A tryptophan on one helix of the target, an OmpA-like domain-containing protein from Enterobacteriaceae, was the landmark of the site studied here. A phenylalanine and an arginine flanked it, and a loop of mostly small residues ran nearby. The binder was a helical miniprotein of 72 residues.

Target sequence: MVKYYFICFSFISGISFAKPMEGMTTFNCENRSVTHSNSLIKNKKNDALNYDGTTRTVISQEAIARAKKTRLFLDHLDKLCSPRLAGEQSNYMEILQNQLKVSPQLIGSVYFSPASAHANRNRQDLSNIRNAIAQYSAEDYILLIVGSTDATGEDSFNDWLSLRRAQYLAHQVVAKNFDTFLIPLGKKGATDERLESNPRFRRADLYLLKKGI

Starting binder: MSKVEKIQEALYELMKEAGVDPEDAEEMLHDVKDVDEGIITKEQAYPHFYHKNKDQVSKEVLEKAKEIFESL

Initially, the binder's Ile40, Gln44 and His48 lay against target Trp160. From the binder's second helix, Asp31 and Asp34 formed salt bridges with target Arg164, while Glu27 reached the target loop at Ser116 to His118. A script chose the mutations, and each mutant was compared with the template, the best design up to that point. All structures and binding effects, however plausible, were computed rather than measured.

## Mutant 1: position 53

With asparagine 53 to leucine, predicted binding improved over the starting design. Neither side chain, in the binder's third helix, made steady contact with the target, although the pose shifted. Leucine's greater preference for helices may have helped, but the contacts offered no explanation. This mutant became the template.

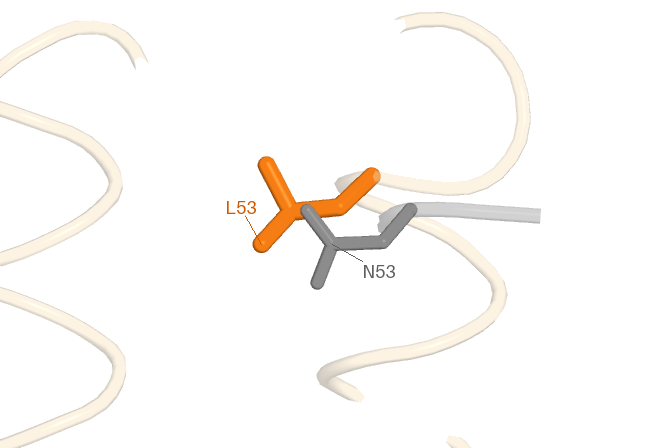
Asparagine 53 to leucine, with the old side chain gray and the new one orange; target residues, blue in other close-ups, were too distant to draw. In every panel, a dashed line is a polar contact in that particular model; the discussion ignores those that don't recur across predictions.

## Mutant 2: position 17

Glutamate 17 to lysine was expected to leave affinity intact. The binder moved, but this first-helix position had no lasting target contact with either charge, which probably made the reversal tolerable. The template was retained.

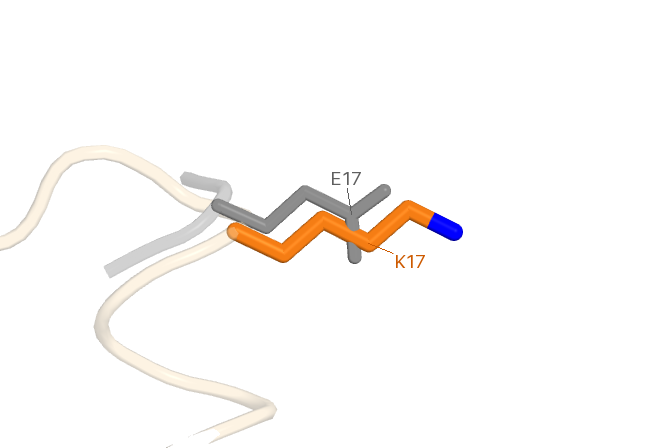
Glutamate 17 to lysine, with no target residue near enough to draw.

## Mutant 3: positions 23, 25 and 39

Following glutamate 23 to aspartate, alanine 25 to arginine and isoleucine 39 to glutamate, computed affinity increased. Position 23, in the second helix, lost its salt bridge to target Arg121, and loop position 39 lost a glancing contact with target Arg164. Position 25 engaged the target in neither form. These contacts did not account for the gain, and no single mutation could be credited. All three were carried forward.

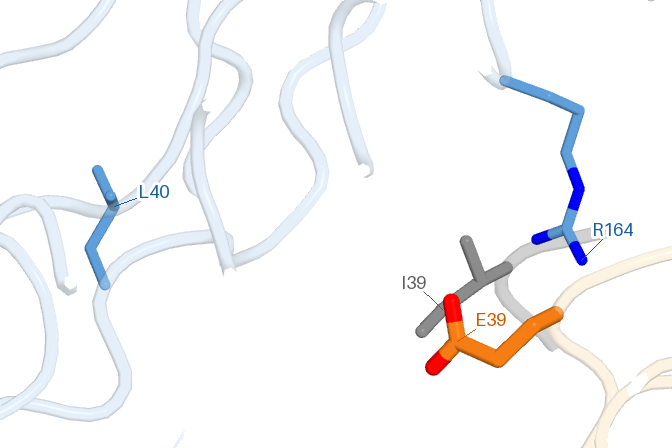
Isoleucine 39 to glutamate, with target Leu40 and Arg164.

## Mutant 4: positions 27 and 37

Glutamate 27 to asparagine with glutamate 37 to glutamine was predicted to be highly detrimental. Binder Glu27 had hydrogen-bonded to target Ser116 and the backbone of Ala117; the shorter, neutral asparagine bonded to the His118 backbone instead. Binder Gln37 only grazed target Lys19.

In the altered pose, binder Asp23 gained a backbone hydrogen bond to target Asn120, but the bonds from Gln44 to target Trp160 and from Lys52 to target Ser113 disappeared. Loss of Glu27 seemed the likelier cause, though the pair could not be separated. Both were discarded.

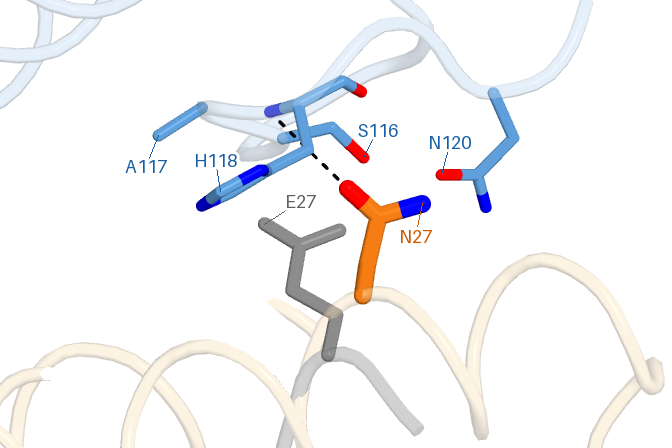
Glutamate 27 to asparagine, with target Ser116, Ala117, His118 and Asn120.

## Mutant 5: position 44

For glutamine 44 to glutamate, modelled binding remained about the same. The pose shifted, and this third-helix residue lost its hydrogen bond to target Trp160 while still resting against the ring, suggesting that the bond was dispensable. The template was kept.

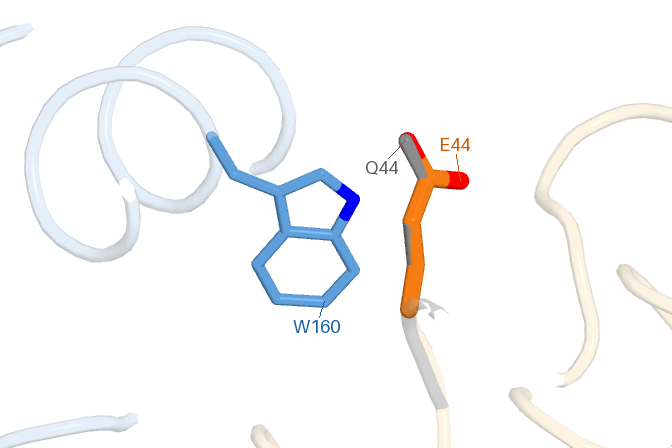
Glutamine 44 to glutamate beside target Trp160, with the old binder superposed on the new pose.

## Mutant 6: positions 5, 21 and 31

Glutamate 5 to alanine, aspartate 21 to arginine and aspartate 31 to isoleucine were together expected to lower affinity sharply. The mutant could not be placed reliably on the target and was dropped. Of the original residues, only Asp31 had a steady contact, its salt bridge to target Arg164. Isoleucine cannot pair with a charge, making that mutation the leading suspect.

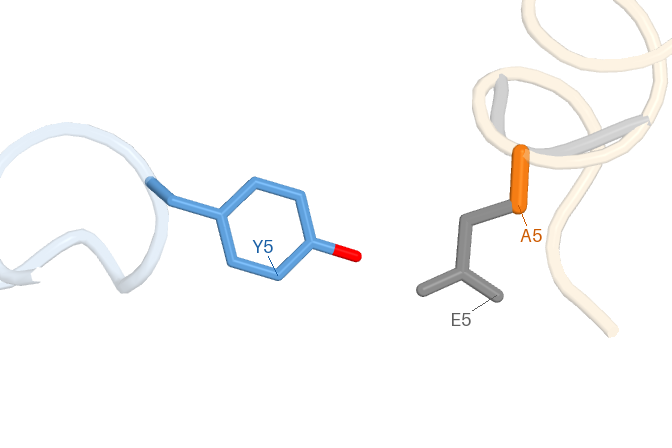
Glutamate 5 to alanine near target Tyr5, with the mutant superposed on the template's pose.

## Mutant 7: positions 33 and 40

After lysine 33 to serine and isoleucine 40 to valine, predicted affinity fell steeply, and no dependable pose emerged. Binder Lys33 had made no steady contact, whereas Ile40, in the loop after the second helix, had nestled against target Trp160 and Arg164. Valine, one carbon smaller, may have underfilled that space, or serine may have weakened the helix. Neither was kept.

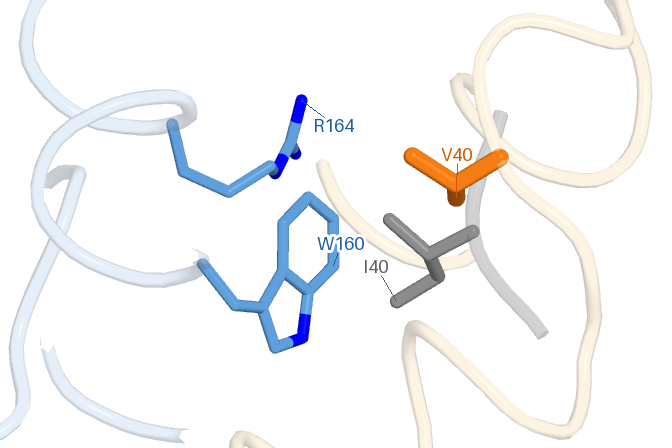
Isoleucine 40 to valine, with target Trp160 and Arg164.

## Mutant 8: position 27

Glutamate 27 to serine was predicted to be severely detrimental, leaving the binder's placement uncertain. This rejected mutant isolated the importance of Glu27. Serine can form hydrogen bonds but, like asparagine, presumably lacked the reach and charge to hold target Ser116 and the Ala117 backbone while lying along His118.

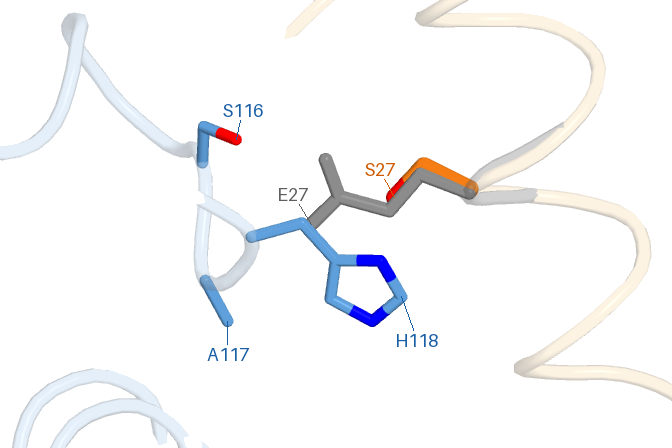
Glutamate 27 to serine, superposed on the template's pose, with target Ser116, Ala117 and His118.

## Mutant 9: position 31

With aspartate 31 to serine, computed binding deteriorated greatly. The salt bridge to target Arg164 vanished and the binder shifted, and new packing of its Glu27 against target Ala117 did not compensate. The arginine apparently required a carboxylate here, for which a small polar group was no substitute. The template stood.

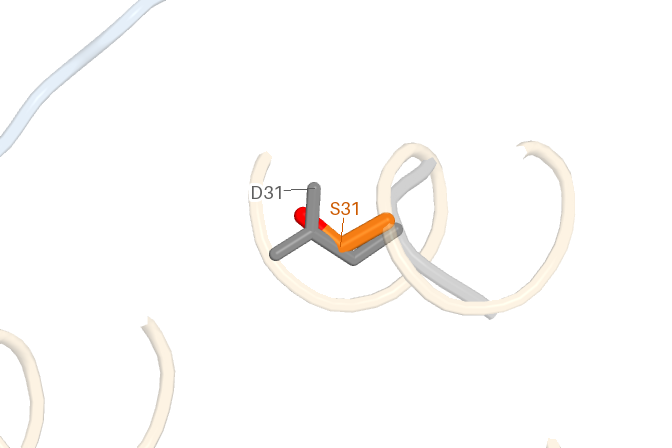
Aspartate 31 to serine, with the old binder superposed on the new pose and no target residue within drawing range.

## Mutant 10: position 30

Histidine 30 to serine was expected to raise affinity. The histidine, in the second helix, had pressed against target His118, which serine only brushed. As the pose adjusted, binder Glu26 gained a hydrogen bond to that target histidine, and binder Glu27 settled against target Ala117. Removing a bulky ring may have let the helix fit the loop better. This mutant became the template.

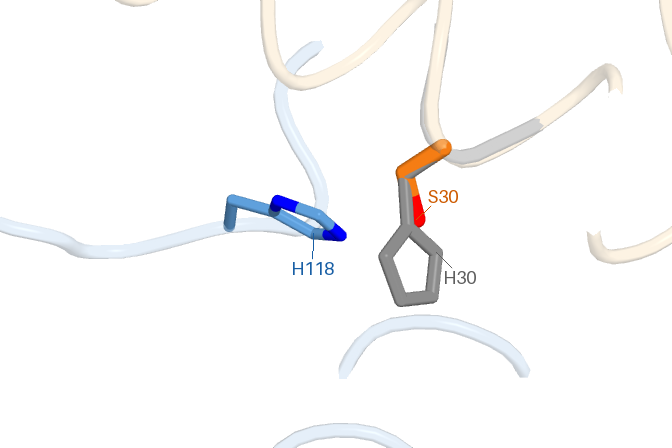
Histidine 30 to serine beside target His118, with the old binder superposed on the new pose.

## Mutant 11: positions 27 and 39

Following glutamate 27 to glutamine and glutamate 39 to aspartate, modelled affinity dropped sharply, and no trustworthy complex was obtained. Glutamine preserved the length of Glu27 but removed a charge well suited to the target loop's hydroxyl and backbone NH groups. Binder Glu39 had by now formed a salt bridge with target Arg164, which a shorter aspartate might have missed. Either could have contributed, and both were rejected.

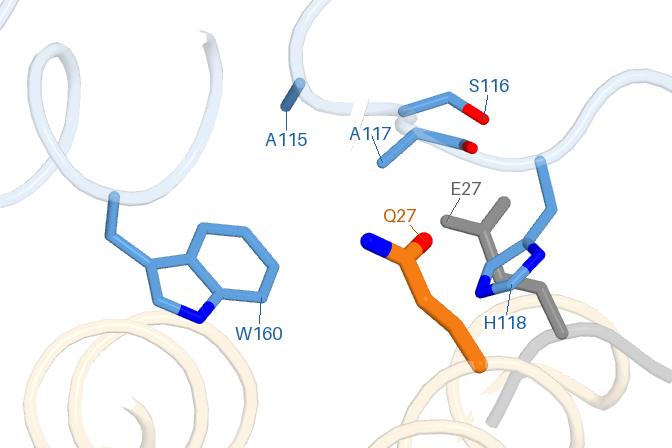
Glutamate 27 to glutamine, with target Ala115 to His118 and Trp160.

## Mutant 12: positions 15, 30 and 53

Methionine 15 to leucine, serine 30 to asparagine and leucine 53 to phenylalanine were jointly predicted to be very harmful. Positions 15 and 53 still lacked steady target contacts, and Asn30 skimmed target His118 as serine had. Elsewhere, however, binder Glu26 lost its hydrogen bond to that histidine, and binder Lys52 lost those to target Ser113 and the Pro114 backbone. The damage seemed indirect and could not be assigned to one mutation. None was retained.

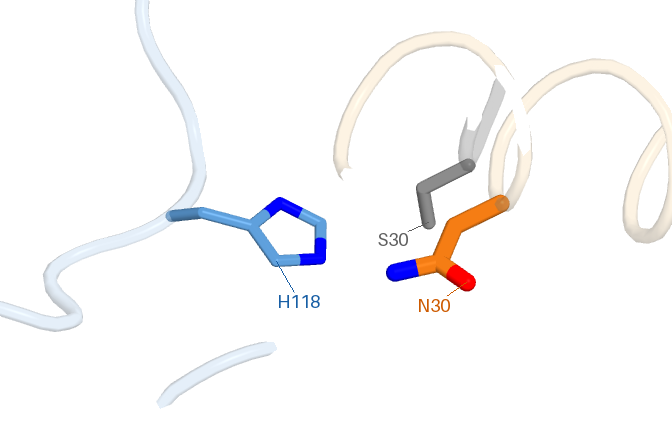
Serine 30 to asparagine, with target His118.

## Mutant 13: position 44

For glutamine 44 to leucine, predicted binding worsened. Leucine still lay against target Trp160, and the shifted binder added packing from Asp31 to that ring and from Asp34 to target Arg164. Yet binder Glu26, Glu27 and Lys52 lost hydrogen bonds to target His118, Ser116 and Ser113, respectively. Since glutamate at position 44 had given up the tryptophan hydrogen bond harmlessly, the loosened hold on the loop was the likelier explanation. Glutamine was kept.

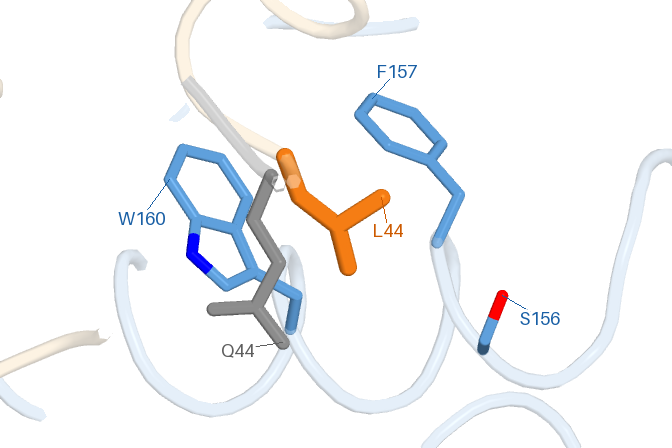
Glutamine 44 to leucine with target Ser156, Phe157 and Trp160, the old binder superposed on the new pose.

## Mutant 14: positions 27, 40 and 48

Glutamate 27 to glycine, isoleucine 40 to threonine and histidine 48 to methionine were expected to reduce affinity drastically. The mutant had no reliable pose and was set aside. Glycine removed the carboxylate that held the target loop, and threonine made a hydrophobic contact residue smaller and more polar. Methionine could hardly mimic binder His48, which had both hydrogen-bonded to the backbone of target Ala115 and leaned on Phe157 and Trp160. The individual costs remained unresolved.

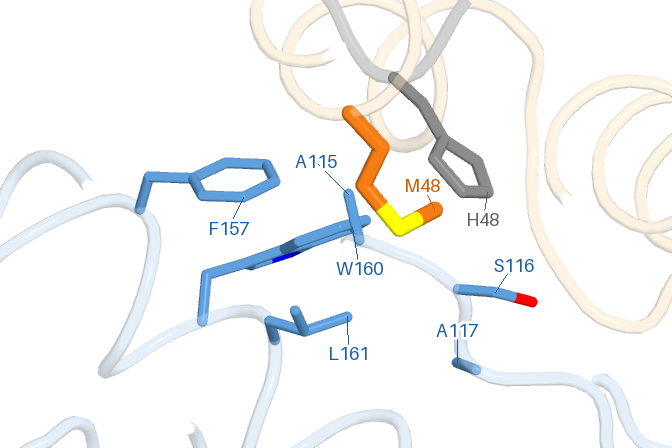
Histidine 48 to methionine, with target Ala115 to Ala117, Phe157, Trp160 and Leu161.

## Mutant 15: positions 47 and 51

After proline 47 to asparagine and histidine 51 to glutamine, computed affinity rose. The pose moved, but position 47 still only grazed target Phe157 and position 51 still rested on it, so the contacts revealed little. Replacing a proline, which cannot donate a backbone hydrogen bond, may have relaxed the third helix, although neither mutation was tested alone. Both entered the template.

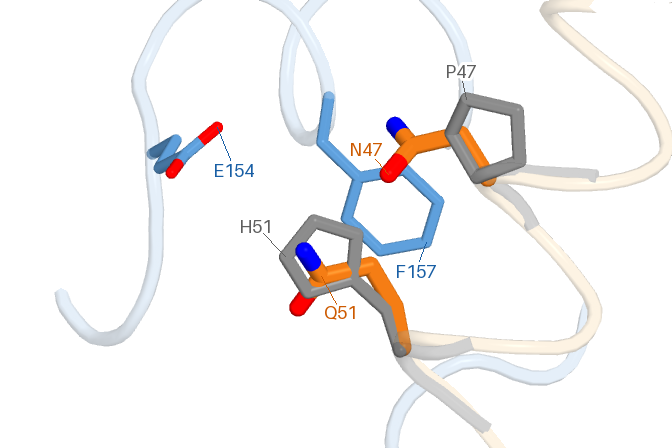
Histidine 51 to glutamine and proline 47 to asparagine with target Glu154 and Phe157, the old binder superposed on the new pose.

## Mutant 16: position 37

Glutamate 37 to glycine was predicted to be neutral. The pose changed, but this residue, late in the second helix, had no stable target contact to lose and gained none. The mutation was not adopted.

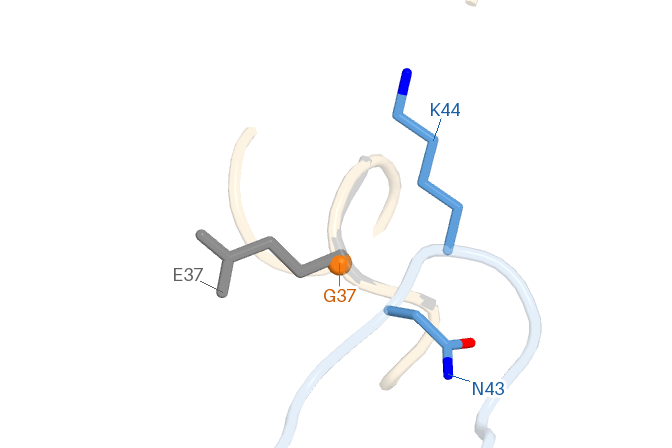
Glutamate 37 to glycine with target Asn43 and Lys44, the old binder superposed on the new pose.

## Mutant 17: positions 12 and 36

With tyrosine 12 to aspartate and aspartate 36 to tyrosine, modelled binding was essentially unchanged. Although the binder moved, these first- and second-helix positions engaged the target neither before nor after, which probably explained their tolerance. The template stayed as it was.

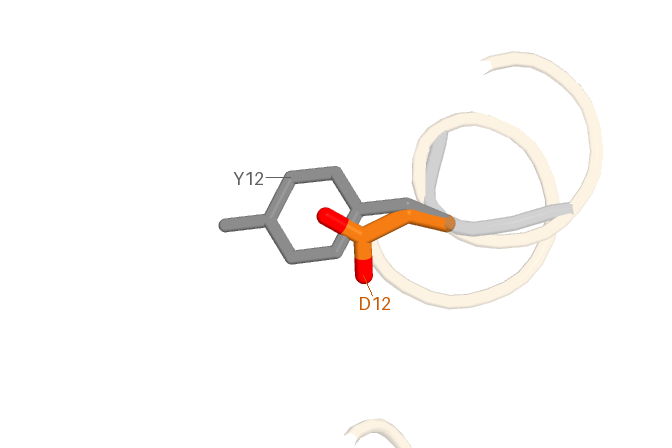
Tyrosine 12 to aspartate, with the old binder superposed on the new pose and no target residue close enough to show.

## Mutant 18: positions 12, 13 and 34

Tyrosine 12 to arginine, glutamate 13 to glutamine and aspartate 34 to glutamate were expected to preserve affinity. The first-helix positions had no steady target partners, and binder Glu34 maintained the salt bridge to target Arg164, suggesting that either acid could serve there. These mutations were not carried forward.

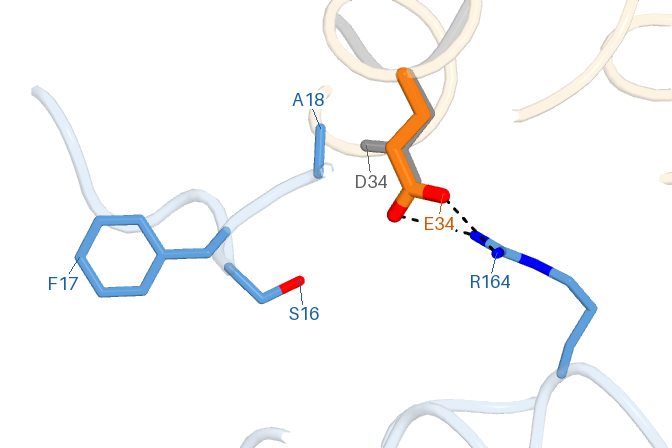
Aspartate 34 to glutamate, with target Ser16, Phe17, Ala18 and Arg164.

## The final design and the target's preferences

Mutant 15 was the best design overall, with a confidently modelled interface and far better predicted binding than the start. It had acquired Asp23, Arg25, Ser30, Glu39, Asn47, Gln51 and Leu53.

Final binder: MSKVEKIQEALYELMKEAGVDPDDREEMLSDVKDVDEGEITKEQAYNHFYQKLKDQVSKEVLEKAKEIFESL

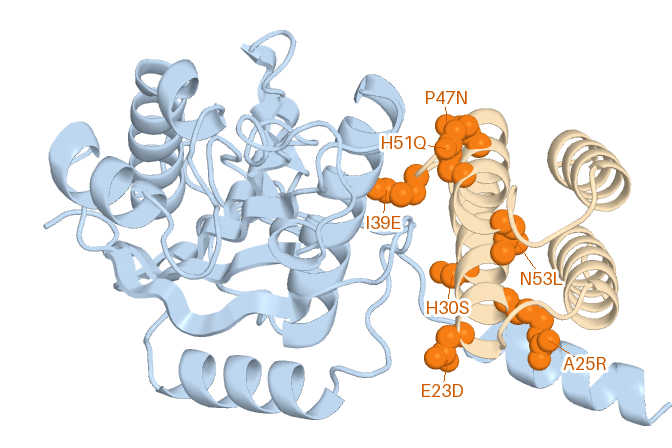
The final complex, with the target pale blue, the binder pale orange and side chains differing from the start as orange spheres.

The predictions favored a binder that held the target's loop and helix together. At the loop, they called for glutamate at binder position 27, hydrogen-bonded to target Ser116 and the Ala117 backbone. Binder Lys52, never mutated, added bonds to target Ser113, Ser116 and the Pro114 backbone, and a small serine was preferred to histidine at binder position 30.

At the helix, the predictions favored aspartate at binder position 31 and accepted either acid at 34, both opposite target Arg164. Target Trp160 was best covered by isoleucine at 40, a long polar residue at 44 and histidine at 48, although the evidence for 40 and 48 came only from combined mutations. Binder His48 and Gln51 covered target Phe157.

The changes to avoid, on these predictions, were shortening or neutralizing Glu27, removing the charge of Asp31, placing leucine at 44 and probably shrinking Ile40. The predicted gains came from mutations around this core that left its residues in place.